Student: The target is a Tox-REase-2 domain-containing protein from Thiotrichaceae: MVVIIHAWLKTHTYMKKTVTEWASQFERRGTPSHSPNYQYQIKFAGTQEILVQGGGEKIWADGIRVKDGFLLECKFIIKADRSPFIEGSQIPDFIREKIVNRVADEFFRYAAVINDPNTPINALEVIINESSAAPFFQKLLRRYRIPGRVVVL

The starting binder is a nanobody, numbered sequentially along its chain: QVQLVESGGGLVQAGGSLRLACIASGRALSLNTMAWFRQAPGKEREFVAAIKLIGDSTYYGESVKGRFTISRDNAKNTVYLQMNRLKPEDTAVYFCAASKKFLSDPGSPEYYDFWGQGTQVTVSS

The predicted pose of the binder on its target:
Amino acid sequence: MVVIIHAWLKTHTYMKKTVTEWASQFERRGTPSHSPNYQYQIKFAGTQEILVQGGGEKIWADGIRVKDGFLLECKFIIKADRSPFIEGSQIPDFIREKIVNRVADEFFRYAAVINDPNTPINALEVIINESSAAPFFQKLLRRYRIPGRVVVL
Amino acid sequence: QVQLVESGGGLVQAGGSLRLACIASGRALSLNTMAWFRQAPGKEREFVAAIKLIGDSTYYGESVKGRFTISRDNAKNTVYLQMNRLKPEDTAVYFCAASKKFLSDPGSPEYYDFWGQGTQVTVSS
């Protein structure tokens, strides 16, 4: 509900061309294609990453969907029983801590960009391949007050 | 940066209850662990409780387990310490502490980047 209302207001106020024009100012880089995680990213977020900026932060987004003003972030989970994103998984605490801290910093930066009133971006879509990790990413969206959703594809 | 301000301290009779609050301001969303420590005169700082801000996992020192509860309100950037069944040995200055890290072992004061000025809790018999 809140994500849909937020996206509707920005889209109808600033038009799609505003998202395209805003995005045109940022550096892009080709997404590698040699690993399963990058192939997953290419399939669902496109062939280019984009260095978006806003709210005093910057971050390489895995993709951007212009039609609704969504930034896209893909997380490919190779082994669910060893994933830091899954409660009870078989991963040492210090490795879980390191990876969670890195992802938390990414979401802090996404929050700054998306919630900047001067950007036409409406939301973050977190695209994951493993449903048991969805609660973790939902908690991140809540923690950082990011309009967005988690989708399992 | 981040500033921490404690409130809710005071004088209470043994067996009573008190609720402390710690409000984080500035870049408060950069924090991932918040904790309470306490220090009585002539003693070292003692770990009381901690909460991880992603997922709300909680940790308690042995002397307060079962009596104290840490919780948070994400919308207000506030962490609470509900202290029940207070004892004279709970008398101390209570400090709020915060780390930018998601700490797997939150009991050591050296892991915390930010500290409040403290609030006095006095438990009379």

How does it sit?

Tutor: Every structure and outcome here is a computed prediction, not a measurement. In CDR1, Arg27 forms a salt bridge with target Glu57 and joins Leu29 and Ser30 against target Phe108. The Ala28 and Leu31 backbones hydrogen-bond to target Arg143, and Asn32 to target Tyr144. CDR2's Leu53 and Ile54 also meet that arginine, while framework Asn74 and Asn77 bond to target Arg145. CDR3's Phe102 and Ser104 reach the target helix bearing Glu97, Val100 and Asn101.

Student: Trial 1 makes L29M, S30N and N32K, at residues touching target Phe108 and Tyr144. Where does it land relative to the start?

Tutor: Far below it in predicted binding, with no reliable pose. Lysine may be unable to replace asparagine's hydrogen bond, but the three mutations cannot be separated.

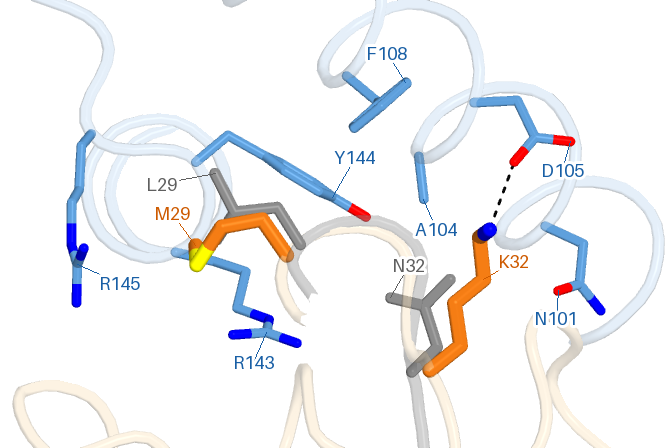
L29M and N32K near target Phe108 and Tyr144, with old side chains gray, new ones orange and target residues blue. The close-ups each come from a single predicted structure, whose polar contacts are dashed; only those that persist from model to model count as bonds in the text.

Student: Trial 2 pairs L31I with D56G. Leu31's backbone bonds to target Arg143, and Asp56 has no lasting contact. Good or bad for binding?

Tutor: Very bad, by prediction. The binder has no clear placement, and the old contacts don't explain why.

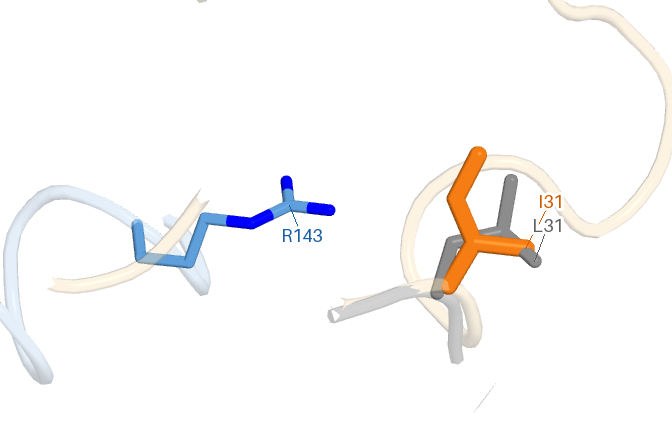
L31I beside target Arg143.

Student: Ile54 rests against target Leu140 and Arg143, and Phe102 against target Val100. How does trial 3, I54P with F102E, look?

Tutor: Poor; predicted binding deteriorates sharply, and no convincing pose emerges. Proline may distort CDR2, while glutamate would put charge against a nonpolar side chain.

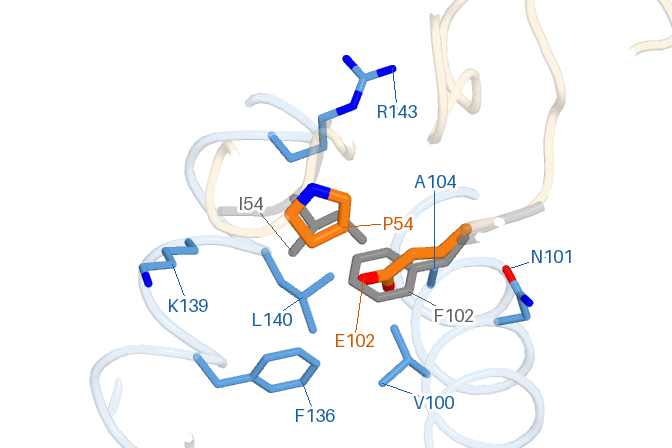
I54P and F102E laid onto the earlier pose, near target Val100 and Leu140.

Student: Trial 4 is N32G and L53V, at residues meeting target Tyr144 and Arg143 respectively. Beneficial, detrimental or neutral?

Tutor: Strongly detrimental in the model, with the pose uncertain. Glycine has no side chain for hydrogen bonding and valine has less reach than leucine, so either could matter.

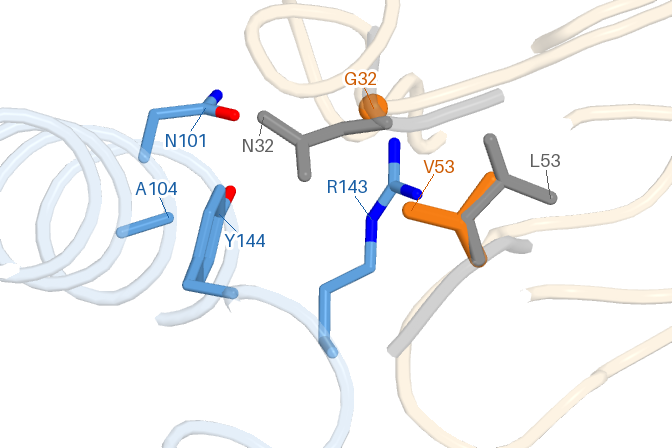
N32G and L53V near target Arg143 and Tyr144.

Student: Trial 5 brings L31D and S104Y. Leu31's backbone bonds to target Arg143, and Ser104 bonds to target Glu97. Where does it land?

Tutor: Far below the incumbent in predicted binding, without a dependable pose. Tyrosine may be too bulky for serine's place, or aspartate may unsettle CDR1.

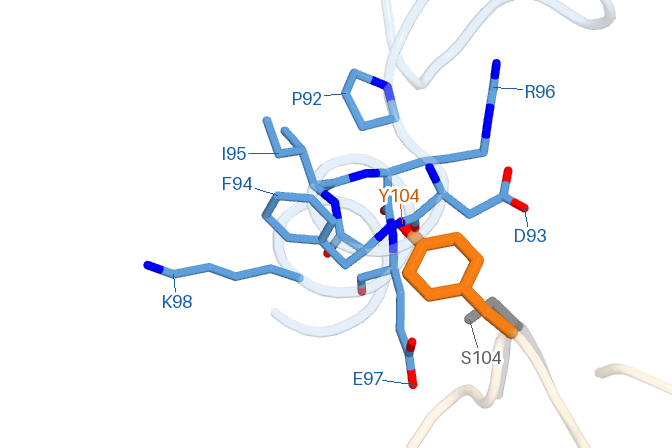
S104Y laid onto the earlier pose, near target Asp93 and Glu97.

Student: Trial 6 combines A28Q, F102L and L103F. Ala28's backbone bonds to target Arg143, Phe102 meets target Val100 and Asn101, and Leu103 grazes target Glu97. Good or bad?

Tutor: Very bad for expected binding, and the placement is unresolved. Losing the Phe102 ring is one possible cause.

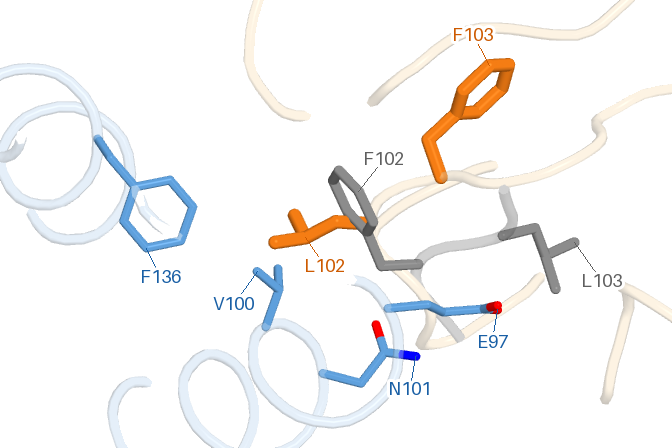
F102L and L103F near target Glu97, Val100 and Asn101.

Student: How does trial 7 look, with L29R, L53A and L103F? Those leucines touch target Phe108, Arg143 and, faintly, Glu97.

Tutor: Poor; modelled binding deteriorates and the binder shifts. Phe103 now lies against target Arg96, Glu97 and Val100, but Ile54 leaves target Leu140, and Arg29 sits near target Arg145. Repulsion between those arginines may help outweigh the new packing.

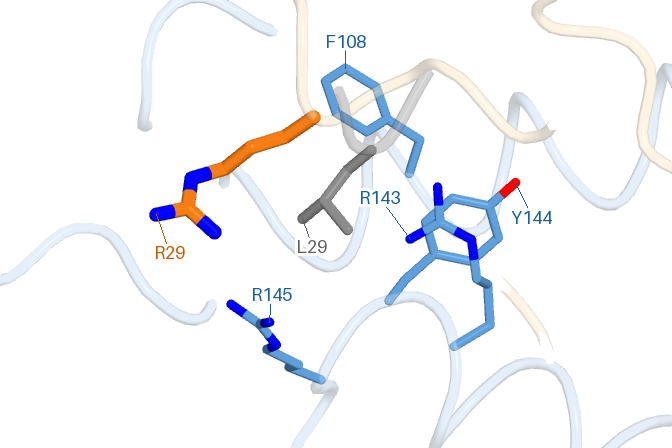
L29R near target Phe108, Arg143 and Arg145.

Student: Trial 8 makes L29W, beside target Phe108, and I54V, against target Leu140 and Arg143. Which label fits?

Tutor: Strongly detrimental, as predicted, with no trustworthy pose. Tryptophan might crowd its site, or valine might underfill its own.

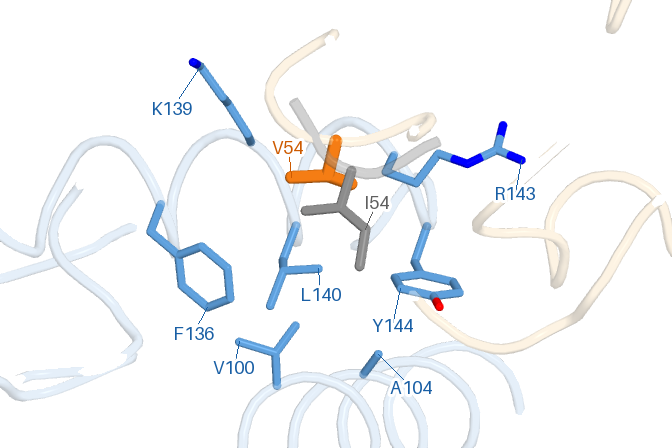
I54V near target Leu140 and Arg143.

Student: Trial 9 is G55E with S57T. Gly55 skims target Lys139, and Ser57 has no regular partner. Where does it land?

Tutor: Far above the start in predicted binding, so it becomes the incumbent. Glu55 forms a salt bridge with target Arg96, and binder Lys101 now meets target Asn101. Thr57 still has no regular partner, so the charge pair is the likelier explanation, though it isn't tested alone.

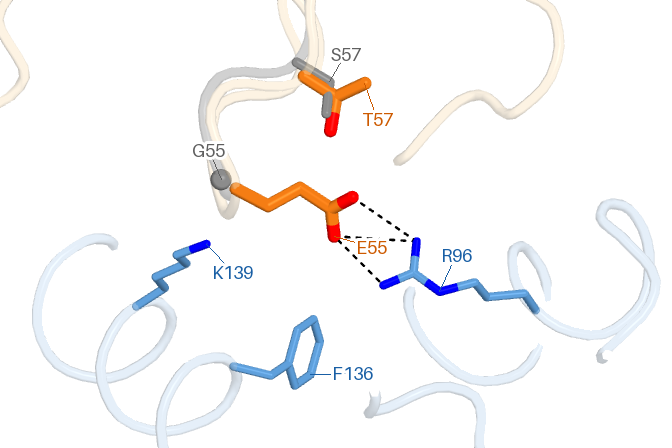
G55E and S57T with target Arg96, Phe136 and Lys139.

Student: Trial 10 makes L31I and N32P, where the old residues bond to target Arg143 and Tyr144. Good or bad?

Tutor: Very bad for computed binding. Ile31 keeps its backbone bond, but Pro32 loses the bond to target Tyr144 and only brushes target Asn101. That points toward proline, which cannot donate a hydrogen bond.

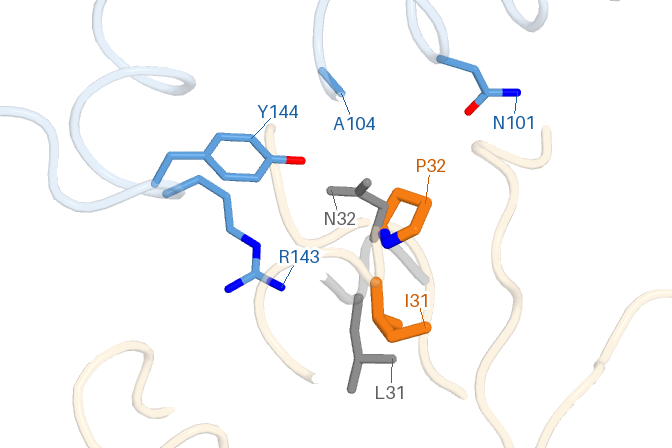
N32P and L31I near target Arg143 and Tyr144.

Student: Ile54 contacts target Leu140 and Arg143, and Phe102 now contacts target Arg96, Val100 and Asn101. How does trial 11, I54E with F102I, look?

Tutor: Poor; predicted binding falls steeply, leaving no settled pose. A charge beside target Leu140 is plausibly costly even with basic residues nearby, and isoleucine may substitute badly for a flat ring.

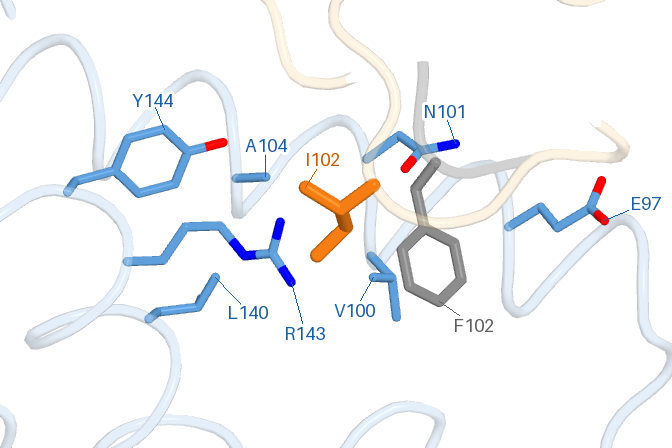
F102I near target Glu97, Val100 and Asn101.

Student: Trial 12 is R27H and N32T. Arg27 engages target Glu57 and Phe108, and Asn32 bonds to target Tyr144. Beneficial, detrimental or neutral?

Tutor: Heavily detrimental in the prediction. His27 holds no stable contact, Thr32 only grazes target Ala104 and Tyr144, and binder Lys101 leaves target Asn101. Both the lost salt bridge and the lost hydrogen bond could contribute.

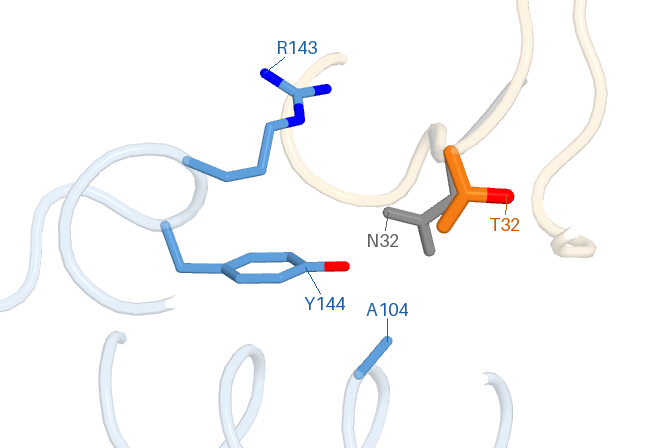
N32T near target Ala104, Arg143 and Tyr144.

Student: Trial 13 combines A28V, L31I and P109A. The first two positions bond to target Arg143 through their backbones, while Pro109 has no consistent contact. Where does it land?

Tutor: Above the incumbent in predicted binding, and all three mutations carry forward. Both backbone bonds persist, Leu29 gains target Tyr144, and Arg27 leaves target Phe108. CDR1 may fit more snugly, though no single mutation can be credited. Ile31 is tolerated here, which casts suspicion on its earlier partners, D56G and N32P.

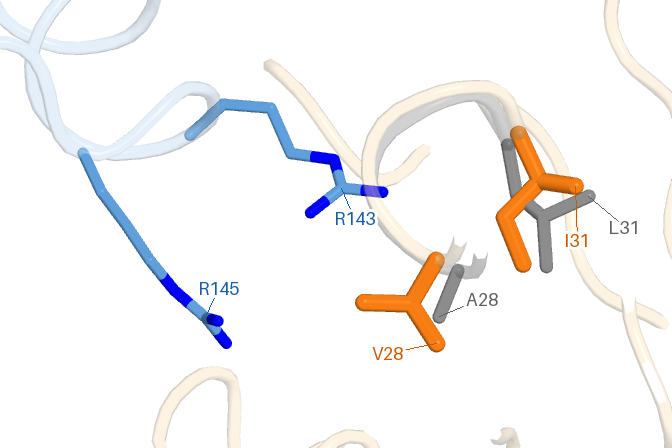
A28V and L31I near target Arg143 and Arg145.

Student: Trial 14 makes K52S and Y111L. Lys52 sits near target Arg96, and Tyr111 has no lasting contact. Good or bad?

Tutor: Good for modelled binding, making this the incumbent. Neither new residue holds onto the target. Phe102 gains target Glu97, while Ile54 loses target Arg143. Removing a positive charge near target Arg96 probably eases repulsion, although Y111L may contribute.

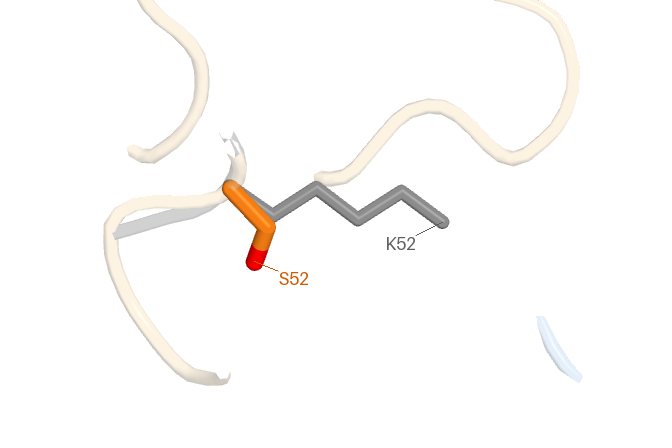
K52S, with no target residue close enough to be drawn.

Student: Glu55 pairs with target Arg96 and leans on target Phe136, while Leu103 brushes target Glu97. How does trial 15, E55A with L103F, look?

Tutor: Poor; expected binding deteriorates. Ala55 makes a backbone bond to target Lys139, but the salt bridge is gone. Phe103 still only brushes target Glu97, and Ser104 loses a hydrogen bond to that residue. This fits a useful role for Glu55, without isolating it.

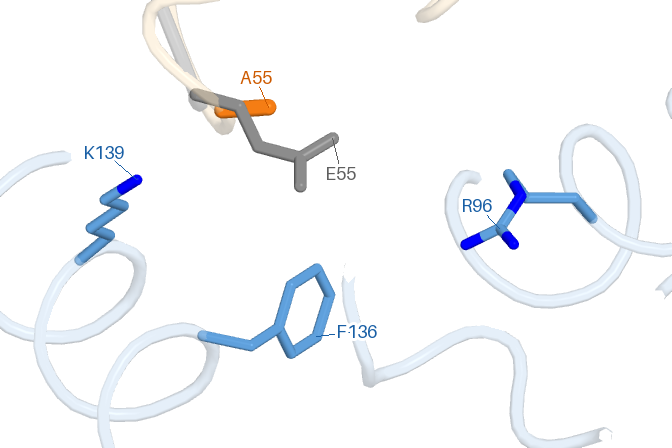
E55A near target Arg96, Phe136 and Lys139.

Student: Trial 16 is L29M and F102Y. Leu29 lies against target Phe108, Tyr144 and Arg145, and Phe102 meets target Glu97, Val100 and Asn101. Which label?

Tutor: Neutral in the prediction, so the incumbent stays. Both replacements keep those contacts, and Tyr102 adds a hydrogen bond to target Arg96 with no evident net gain. Preserving a flexible nonpolar chain and an aromatic ring seems sufficient here.

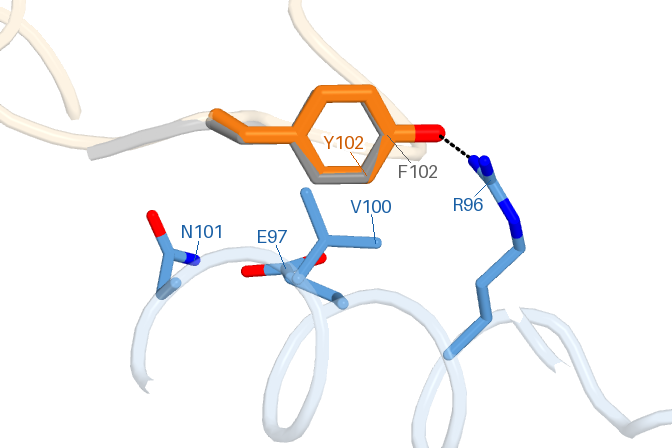
F102Y near target Arg96, Glu97 and Val100.

Student: Trial 17 makes L29E and S104Y. Leu29 has those same partners, and Ser104 nestles against target Asp93 and Glu97, bonding to the latter. Where does it land?

Tutor: Far below the incumbent in predicted binding, with no credible pose. Glutamate probably suits the aromatic patch poorly, and tyrosine may crowd the helix. Both variants carrying S104Y fare badly, but each also adds an acid to CDR1.

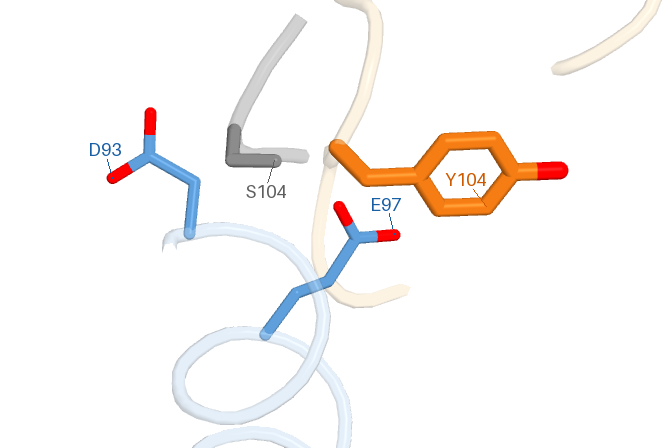
S104Y laid onto the earlier pose, beside target Asp93 and Glu97.

Student: Which design is best overall?

Tutor: The one from trial 14, carrying A28V, L31I, K52S, G55E, S57T, P109A and Y111L. Its interface is modelled with confidence, and its predicted binding is far better than the start's. Its sequence is: QVQLVESGGGLVQAGGSLRLACIASGRVLSINTMAWFRQAPGKEREFVAAISLIEDTTYYGESVKGRFTISRDNAKNTVYLQMNRLKPEDTAVYFCAASKKFLSDPGSAELYDFWGQGTQVTVSS

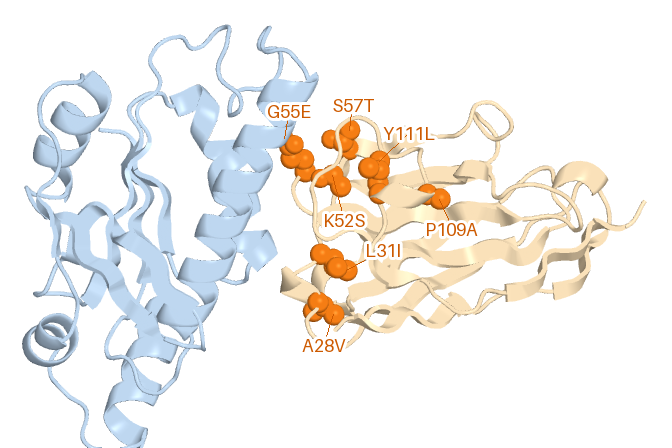
The whole final complex, with the target pale blue, the binder pale orange and side chains that differ from the start as orange spheres.

Student: What does this target want from a binder?

Tutor: The mutations come in groups, so each preference is an inference. Near target Arg96, the predictions favor an acid at binder position 55 and a small neutral residue at 52. They also favor keeping Leu53 against target Arg143 and Ile54 against target Leu140.

In CDR1, they favor a medium-sized nonpolar side chain at 29, against target Phe108 and Tyr144, and asparagine at 32 to bond with that tyrosine. Positions 28 and 31 hold target Arg143 through their backbones, and accept valine and isoleucine respectively. In CDR3, they favor an aromatic ring at 102 over target Val100 and a small hydrogen-bonding serine at 104 beside target Glu97. Framework Asn74 and Asn77 bond to target Arg145, though neither is varied.

The predictions argue against charge at binder positions 29, 31, 54 or 102, against bulk at 104, and against shrinking 53 or 54. Every variant that replaces Asn32 is predicted to bind far worse.